# A nanobody against the strands of a bacterial carboxypeptidase regulatory-like domain

An exposed isoleucine, on a strand whose backbone is open to hydrogen bonding, marked this site on a bacterial carboxypeptidase regulatory-like domain-containing protein. The binder was a nanobody. All complexes described here were modeled, and the binding outcomes are predictions drawn from them rather than measurements.

Target sequence: MRKLLTAALLALTTPLMAAEATGSIAGAADAGAQIVVTNIGSGEIIGIMVRDDGTYRAEGLKPGRDRIVETGPHHAPREVGVNAGKESQVDLAARK

Starting nanobody: QVQLQESGGGLVQAGGSLRLSCAASGNISSNSPMGWYRQAPGKEREFVASILWNGDTLYADSVKGRFTISRDNAKNTVYLQMNSLKPEDTAVYYCAVKRLGRALYSRANIYWGQGTQVTVSS

In silico complex, binder last:
């Protein structure tokens, strides 16, 4: 009887544990929206869901320039510098 | 799963233009970011341009002002108009489609095309 391998594995995205090599972006945004962060140098994209209290935090980001935008109509993207060990504050809620 | 079909590469003289196309099919949504990367022989693959579903674009500094990315959401197709081509633009150009999950924090899965050669002669 042939054994089926269970190459189980997890596509575990390891939370980024190397704090010294990464930075973060945080701020206010529309609750329930998704924030899209794109590293300009590599083109890597992550998605962050905005919490019910209207806050978001994108952590574990490689140092560099990022483009960040809230999904949905009428949201302009922002460019943000990410530095290792630092958190940038960027508010993305809809324009006043 | 996602399937990508690239076209439009070729040989062109410096100063010339090419337009690349990439049709994406399979399990993608209209919210999938799309883009282009390139790799010259002996070099690492580098980002060229990306476009979000809402039309927001991003360009590498080396191509800004010369290349224009666009997309047709109804066809899940992304285009790269390359003008004022230079020998330094010679590379295999790869289409990329990215798919985001709905977790609180998710990295996009990236799907690559097979690449199309662009050669710019002096």
């Amino acid at each position: 009887m042939r054994k089926l391998l269970t190459a189980a594995l997890l596509a575990l995205t390891t939370p980024l544990m190397a704090a010294e090599a990464t930075g973060s972006i945080a701020g206010a945004a529309d609750a329930g929206a998704q924030i899209v962060v794109t590293n300009i140098g590599s083109g890597e994209i992550i998605g962050i869901m905005v919490r019910d209290d209207g806050t978001y935090r994108a952590e574990g980001l490689k140092p560099g320039r990022d483009r960040i935008v809230e999904t949905g109509p009428h949201h302009a993207p922002r460019e943000v510098g990410v530095n290792a060990g630092k958190e940038s504050q960027v508010d993305l809620a809809a324009r006043k | 799963q996602v399937q990508l079909q690239e076209s439009g590469g070729g040989l062109v003289q410096a100063g010339g233009s090419l337009r690349l196309s990439c049709a994406a099919s399979g399990n993608i949504s209209s919210n999938s970011p799309m883009g282009w990367y390139r790799q010259a022989p002996g070099k690492e693959r580098e980002f060229v341009a990306s476009i979000l579903w809402n039309g927001d674009t991003l360009y590498a500094d080396s191509v800004k002002g010369r290349f224009t990315i666009s997309r047709d959401n109804a066809k899940n197709t992304v285009y790269l108009q390359m003008n004022s081509l230079k020998p330094e633009d010679t590379a295999v150009y790869y289409c990329a489609v990215k798919r985001l999950g709905r977790a609180l924090y998710s990295r996009a899965n990236i799907y690559w095309g097979q690449g199309t050669q662009v050669t710019v002669s002096s």

Residues are numbered sequentially along each chain, not by an antibody scheme. That isoleucine, the target's I45, initially lay against the binder's P33 and K98. CDR3 ran alongside the same strand as far as the target's M49, while CDR2 covered its V36, T38, I40 and R67. Every edit was to the binder, and each mutant was built from and compared with the best design so far, called the reference.

## CDR3 and the strand from I45 to M49

The first mutant combined L58K, L100T and R107M. In CDR2, L58 had rested on the target's T38, I40 and R67. In CDR3, L100 had touched Q34 and V36, and R107 had lain against I46 while hydrogen-bonding to the G60 backbone. Predicted affinity fell sharply. No reliable pose emerged, so repulsion between the new lysine and R67 was only one possible cause.

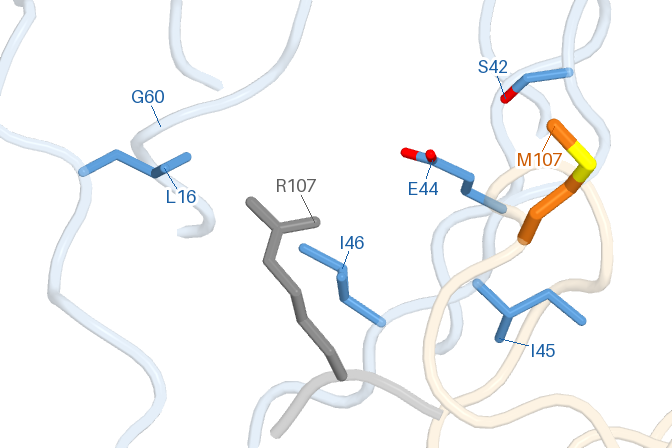
R107M overlaid on the earlier pose near the target's E44, I46 and G60, with the old side chain gray, the new one orange and target residues blue. Each close-up shows one of several predicted models, with close polar atoms joined by dashes; the text follows the consensus of the predictions, so the two can differ.

L104Y changed a CDR3 leucine whose backbone paired with that of the target's M49. Predicted affinity stayed about the same. The tyrosine kept the pairing, contacted I48, M49 and R51, and hydrogen-bonded to R51. The binder's R107 lost its bond to G60, perhaps offsetting those gains, and the leucine stayed.

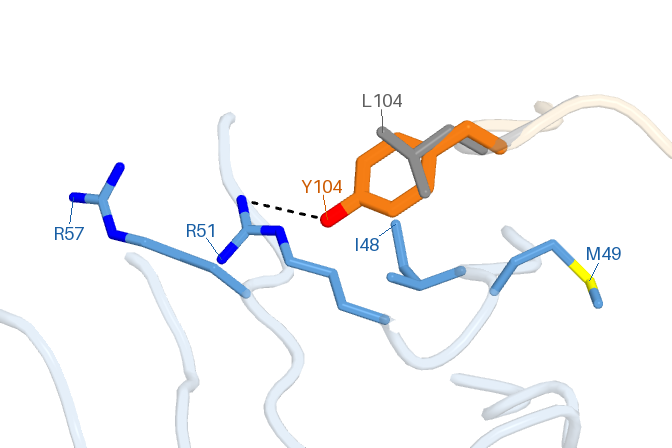
L104Y beside the target's I48, M49, R51 and R57.

L100D came with Y105F. L100 had covered the target's Q34 and V36, while Y105 had leaned on I46 and I48 and hydrogen-bonded to the E59 backbone. This mutant was expected to be a much weaker binder. It could not be placed with confidence, although burying an aspartate beside a valine would plausibly be costly.

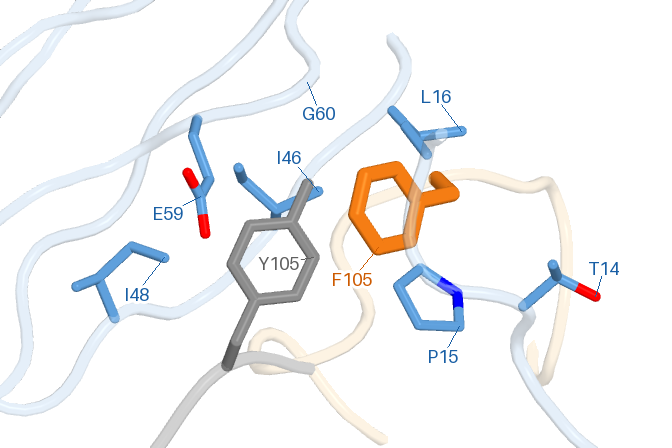
Y105F superimposed on the earlier pose, near the target's I46, I48 and E59.

Next were P33Y, L52I and L100Y. P33 in CDR1 had met the target's I45, L52 in CDR2 had grazed V36 and V69, and L100 had contacted Q34 and V36. Predicted affinity was lower. The pose was again uncertain; the two aromatic rings may have crowded the interface.

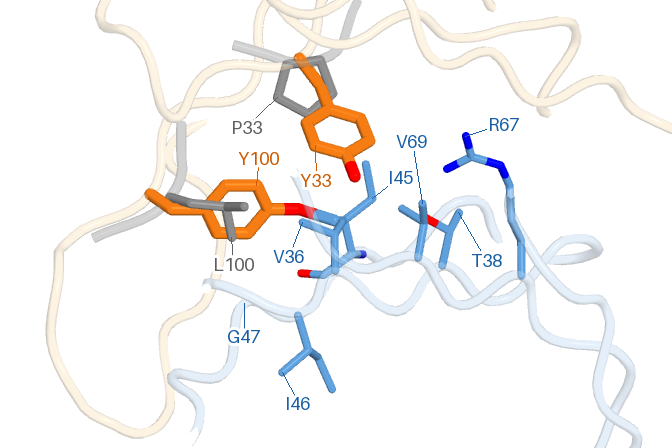
L100Y and P33Y around the target's V36, T38 and I45.

T57S was paired with Y105F. The backbone of T57 had hydrogen-bonded to the target's R67, and Y105 had touched I46 and I48 and bonded to the E59 backbone. The pair was expected to help, and this mutant became the reference. S57 kept its bond, while F105 spread over I46, I48, A58 and E59. The binder's L52 also settled on V69, and its A103 paired with the M49 backbone. Closer nonpolar contact may have made up for the missing hydroxyl, but neither edit was tested alone.

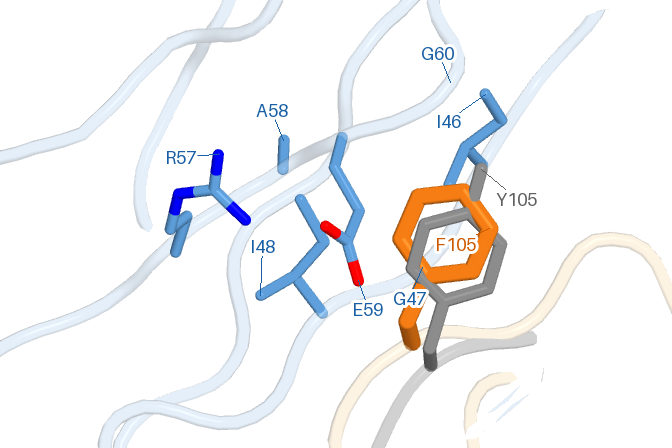
Y105F among the target's I46, I48, A58 and E59.

N31I, K98M and R102F replaced three polar residues: N31 had touched the target's T71, K98 had lain across I45 and I46, and R102 had rested on M49. Predicted affinity decreased. M98 kept the lysine's contacts and F102 reached Q34 as well as M49, but I31 only brushed Q34. The binder's A103 and L104 both lost their backbone bonds to M49, which probably cost more than the added hydrophobicity returned.

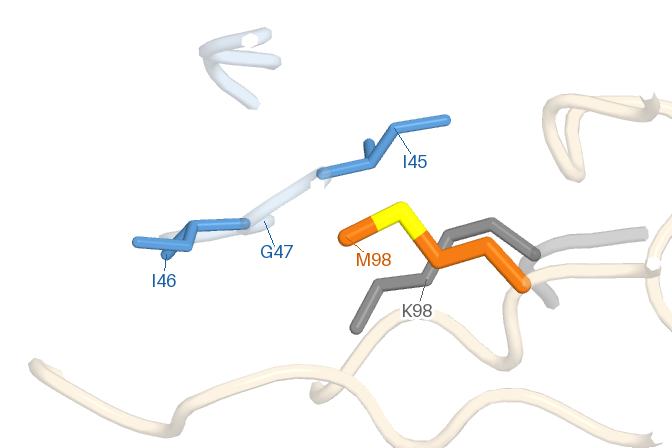
K98M next to the target's I45, I46 and G47.

Another mutant carried K98Y, F105Y and I110V. K98 had contacted the target's I45 and I46, F105 had spanned I46, I48, A58 and E59, and I110 had just reached I45. Predicted affinity was essentially unchanged, and the reference stood. Y98 touched only I45, V110 had no lasting contact, and Y105 restored the bond to E59. That bond may have balanced losses elsewhere, including the binder's A103 pairing with M49.

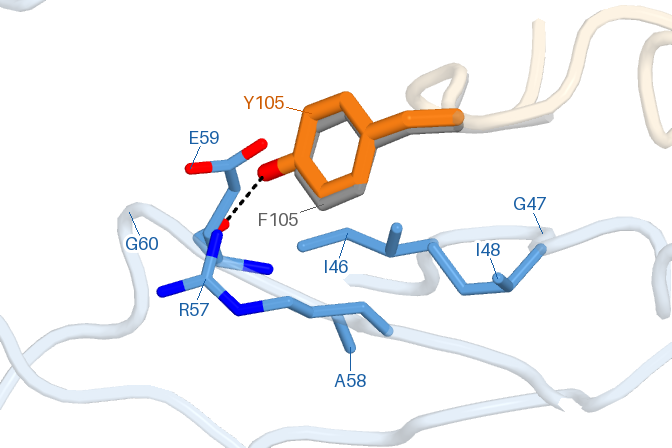
F105Y near the target's I46, I48 and E59.

K98F, L104Y and F105I followed. K98 had sat on the target's I45 and I46, L104 had met M49 through side chain and backbone, and F105 had covered I46, I48, A58 and E59. Predicted affinity rose, and all three edits entered the reference. F98 lay on I45, and Y104 kept its hold on M49 while hydrogen-bonding to R51 and the R57 backbone. I105 touched only A58, but the binder's A108 now paired with the I45 backbone and its L100 reached the I45 side chain. Since L104Y alone had made little difference earlier, the gain may have come from the loop reseating as a whole.

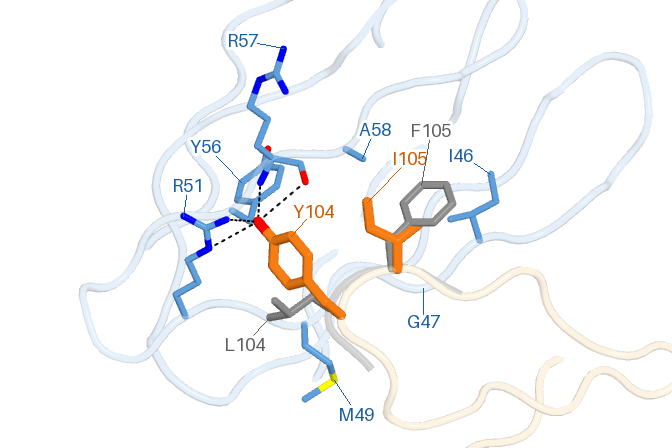
L104Y and F105I along the target's M49, R51, R57 and A58.

A103V and S106F enlarged two small CDR3 residues. A103 had skimmed the target's M49, and S106 had paired backbones with G47. The combination was expected to hurt badly. V103 gained nothing, F106 merely grazed I46 and G47, and the backbone bonds from positions 104 and 106 both vanished. The extra bulk probably pried the loop off the strand.

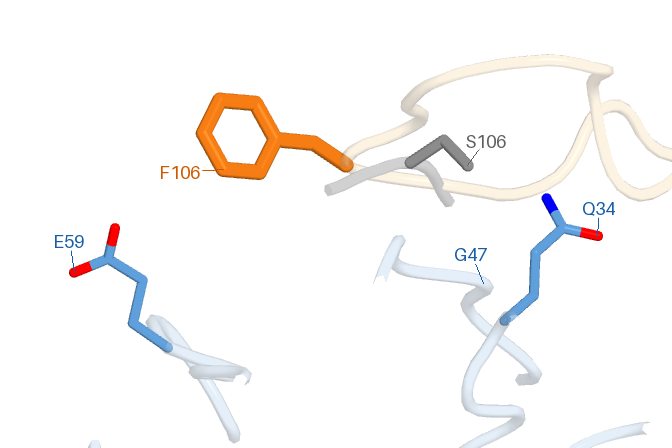
S106F with the target's Q34, G47 and E59.

## CDR2 and CDR3 on either side of the site

D56Y, F98I and R102K were made together. D56 in CDR2 had formed a salt bridge with the target's R67 and touched P77, F98 had rested on I45, and R102 had lightly met M49. The mutant was expected to be a weaker binder. I98 and K102 behaved much like their predecessors, whereas Y56 lay on A76 and P77 with no salt bridge. CDR2 gained bonds to the G72 and H75 backbones but lost contacts with T38 and V69, suggesting an unfavorable shift of that loop.

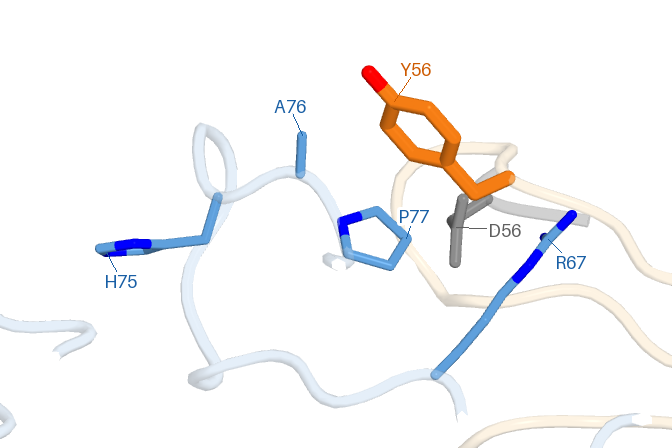
D56Y near the target's R67, H75, A76 and P77.

P33I and D56N came with Y104S. P33 had touched the target's I45, D56 had engaged R67 and P77, and Y104 had held M49, R51 and the R57 backbone. Predicted affinity hardly moved, and the edits were dropped. I33 added V36 to its I45 contact, N56 kept only P77, and S104 kept only the backbone pairing with M49. Neither the salt bridge nor the tyrosine's side-chain bonds seemed indispensable, though new contacts may have compensated.

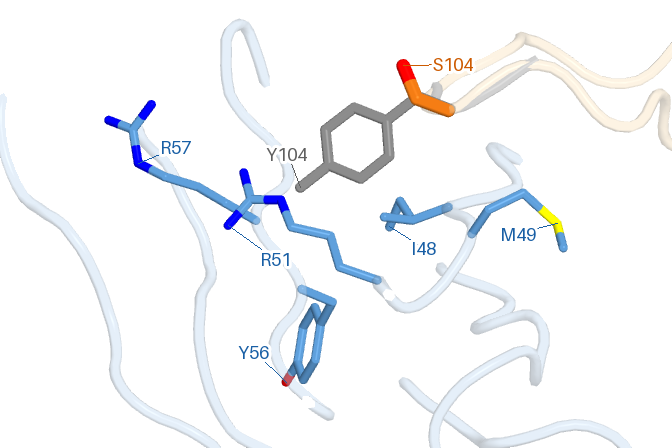
Y104S beside the target's M49, R51 and R57.

I105F and I110A altered one residue that had touched the target's A58 and another with no persistent contact. They were expected neither to help nor to hurt, and were not kept. F105 lay against I46 and G47 and paired with the G47 backbone, while A110 remained uninvolved. The binder's P33 left I45 and its L52 left V69, so gains and losses may have canceled.

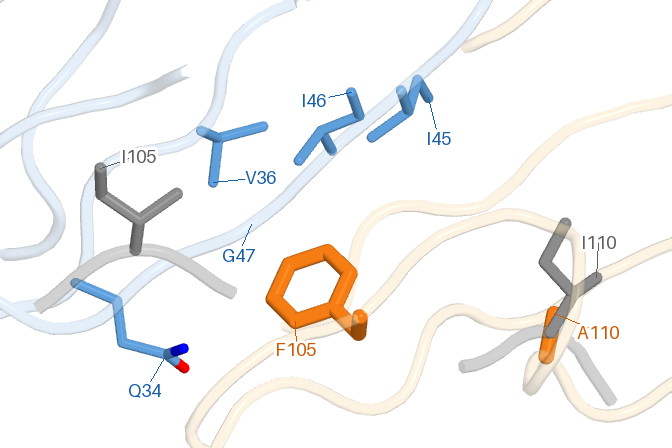
I105F and I110A near the target's I45, I46 and G47, with the old binder overlaid on the new pose.

## CDR2 over V36, T38, I40 and R67

L52M lengthened a side chain that had rested on the target's V69. Predicted affinity was similar, so the leucine remained. The methionine reached V36 as well, but the binder's S57 lost its bond to R67 and its L100 left I45. This nonpolar patch apparently accepted either side chain.

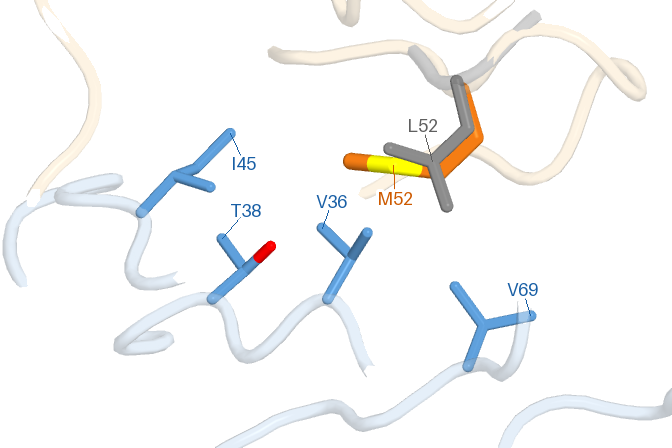
L52M by the target's V36, T38 and V69.

L58Y replaced the leucine lying on the target's T38 and I40. Predicted affinity fell steeply. The tyrosine touched T38 and R67 but not I40, and the binder lost both the D56 salt bridge and the L52 contact with V69. The ring was probably too large to let CDR2 sit properly.

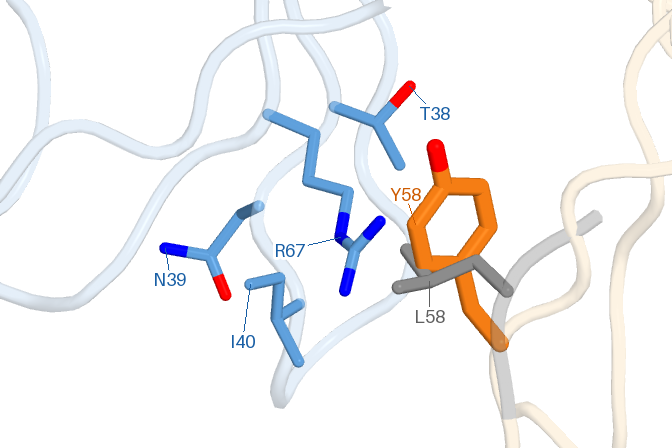
L58Y against the target's T38, I40 and R67.

L58T changed the same leucine, again starting from its contacts with the target's T38 and I40. Predicted affinity increased, making this the reference. The threonine touched T38, I40 and R67 together. The binder's L52 gained V36, and in its framework F47 reached I40 and D61 formed a salt bridge with R65. A shorter side chain likely let this side of the nanobody settle closer, outweighing a few lost CDR3 contacts.

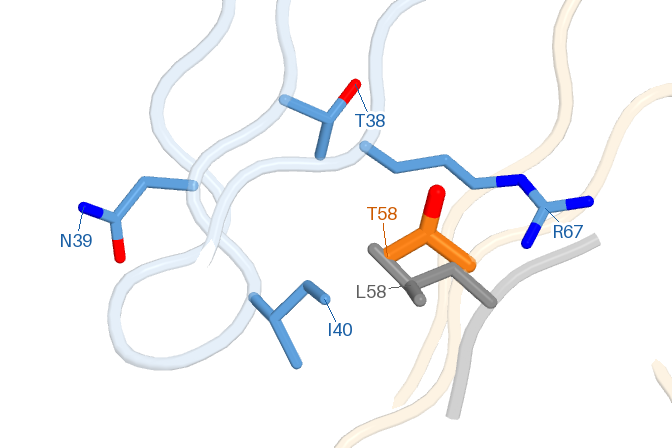
L58T among the target's T38, I40 and R67.

T58Y was combined with Y59F. T58 had nestled among the target's T38, I40 and R67, while Y59 had only skirted I40. Predicted affinity was far lower. F59 stayed marginal, Y58 kept only R67, and the binder's S57 lost its backbone bond to that arginine. Because tyrosine at 58 had already been costly alone, it was the likelier cause.

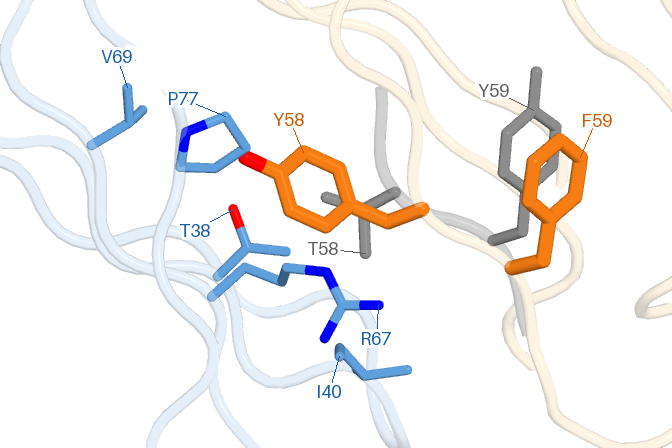
T58Y and Y59F near the target's T38, I40 and R67.

## The CDR3 strand and the CDR2 patch

A103L, S106N and R107S all lay in CDR3. A103 had brushed the target's M49, S106 had paired with G47, and R107 had contacted I46 and the G60 backbone. This was expected to be a far weaker binder. L103 only grazed G47, neither N106 nor S107 held any stable contact, and the binder's R102 let go of Q34 and M49. The loop seemed to have peeled away, though no single edit could be blamed.

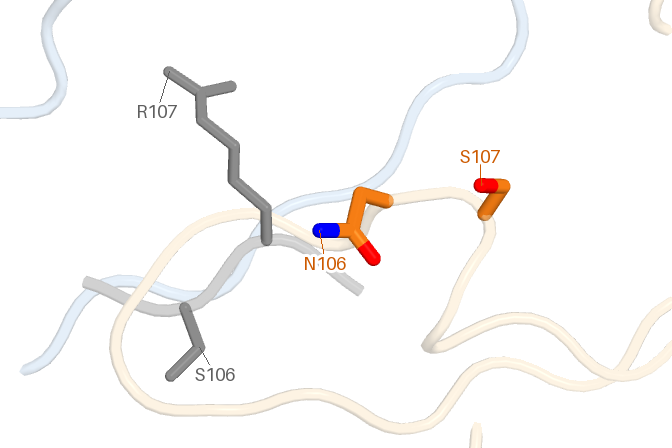
R107S and S106N with the old binder overlaid on the new pose, and no target residue near enough to be drawn.

W53F and L100N changed residues that had rested on the target's T71 and I45, respectively. They were expected to hurt. F53 made no lasting contact, and N100 sat loosely near Q34, I45 and G47. The binder's G101 and R102 also lost their hydrogen bonds to Q34. A smaller ring and a polar amide probably covered these surfaces less well.

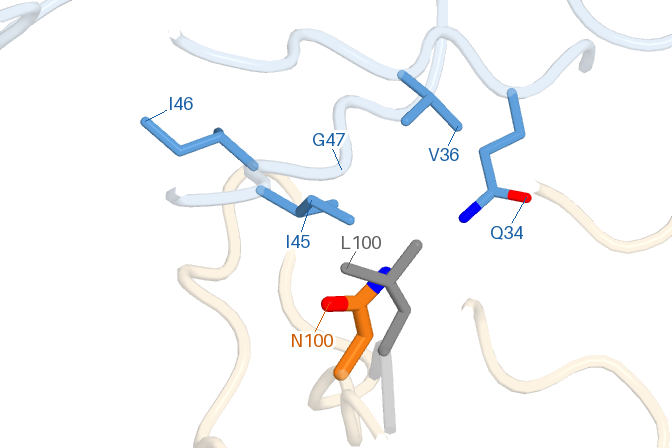
L100N near the target's Q34, I45 and G47.

T58E put a negative charge in place of the threonine that touched the target's T38, I40 and R67. Predicted affinity decreased greatly. The glutamate did form a salt bridge with R67 and stayed on I40, but it left T38, while the binder's S57 lost its bond to R67 and its L52 lost V36. Complementary charge apparently could not pay for a long, charged side chain in this tight spot.

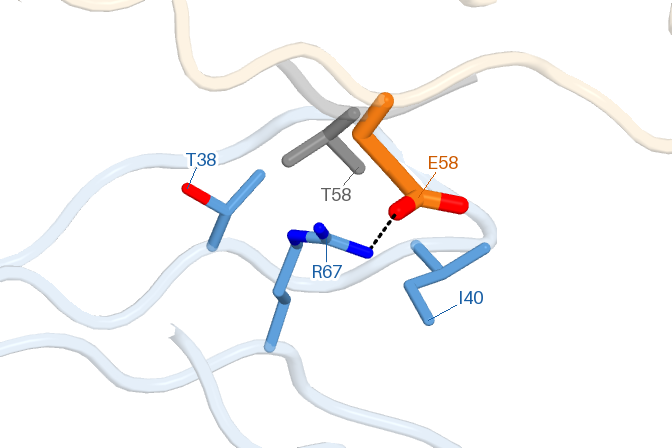
T58E beside the target's T38, I40 and R67.

## What the target favors

The best design came from the L58T mutant and differed from the start by T57S, L58T, K98F, L104Y and Y105I. Its predicted affinity was far higher than the starting nanobody's, and its interface was modeled with confidence.

Final nanobody: QVQLQESGGGLVQAGGSLRLSCAASGNISSNSPMGWYRQAPGKEREFVASILWNGDSTYADSVKGRFTISRDNAKNTVYLQMNSLKPEDTAVYYCAVFRLGRAYISRANIYWGQGTQVTVSS

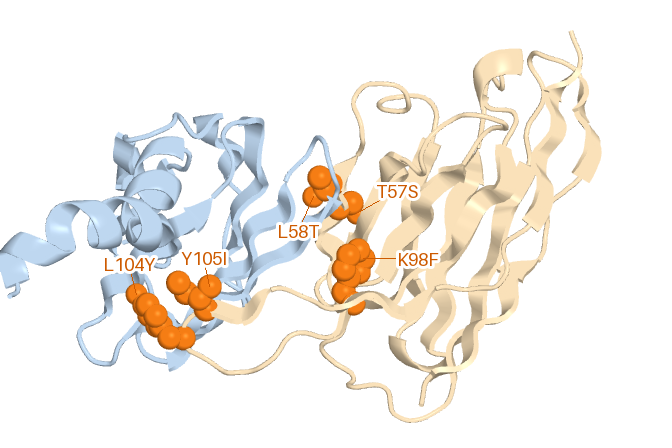
The final complex, with the target pale blue, the binder pale orange and the side chains that differ from the start shown as orange spheres.

The predictions favored a CDR3 that lay flat along the target's strand, with the backbones of binder residues 104, 106 and 108 paired to M49, G47 and I45. They favored small residues at 103 and 106 and an arginine at 107 reaching I46 and G60, although these were changed only in combination. Nonpolar P33, F98 and L100 surrounded the target's I45, and every mutant that replaced L100 had lower predicted affinity, always with other edits present. Positions 104 and 105 were more forgiving.

The clearest preference was at binder position 58, where a small, uncharged threonine suited the space among the target's T38, I40 and R67. Around it, the favored design had leucine at 52 on V36 and V69, tryptophan at 53 on T71, and the S57 backbone bonded to R67. Its D56 and D61 met R67 and R65, while framework Y37 and F47 held the turn at S42 and G43. The predictions argued against a ring or a charge at 58, against added bulk where CDR3 meets the strand, and against trading backbone hydrogen bonds for a new side-chain contact.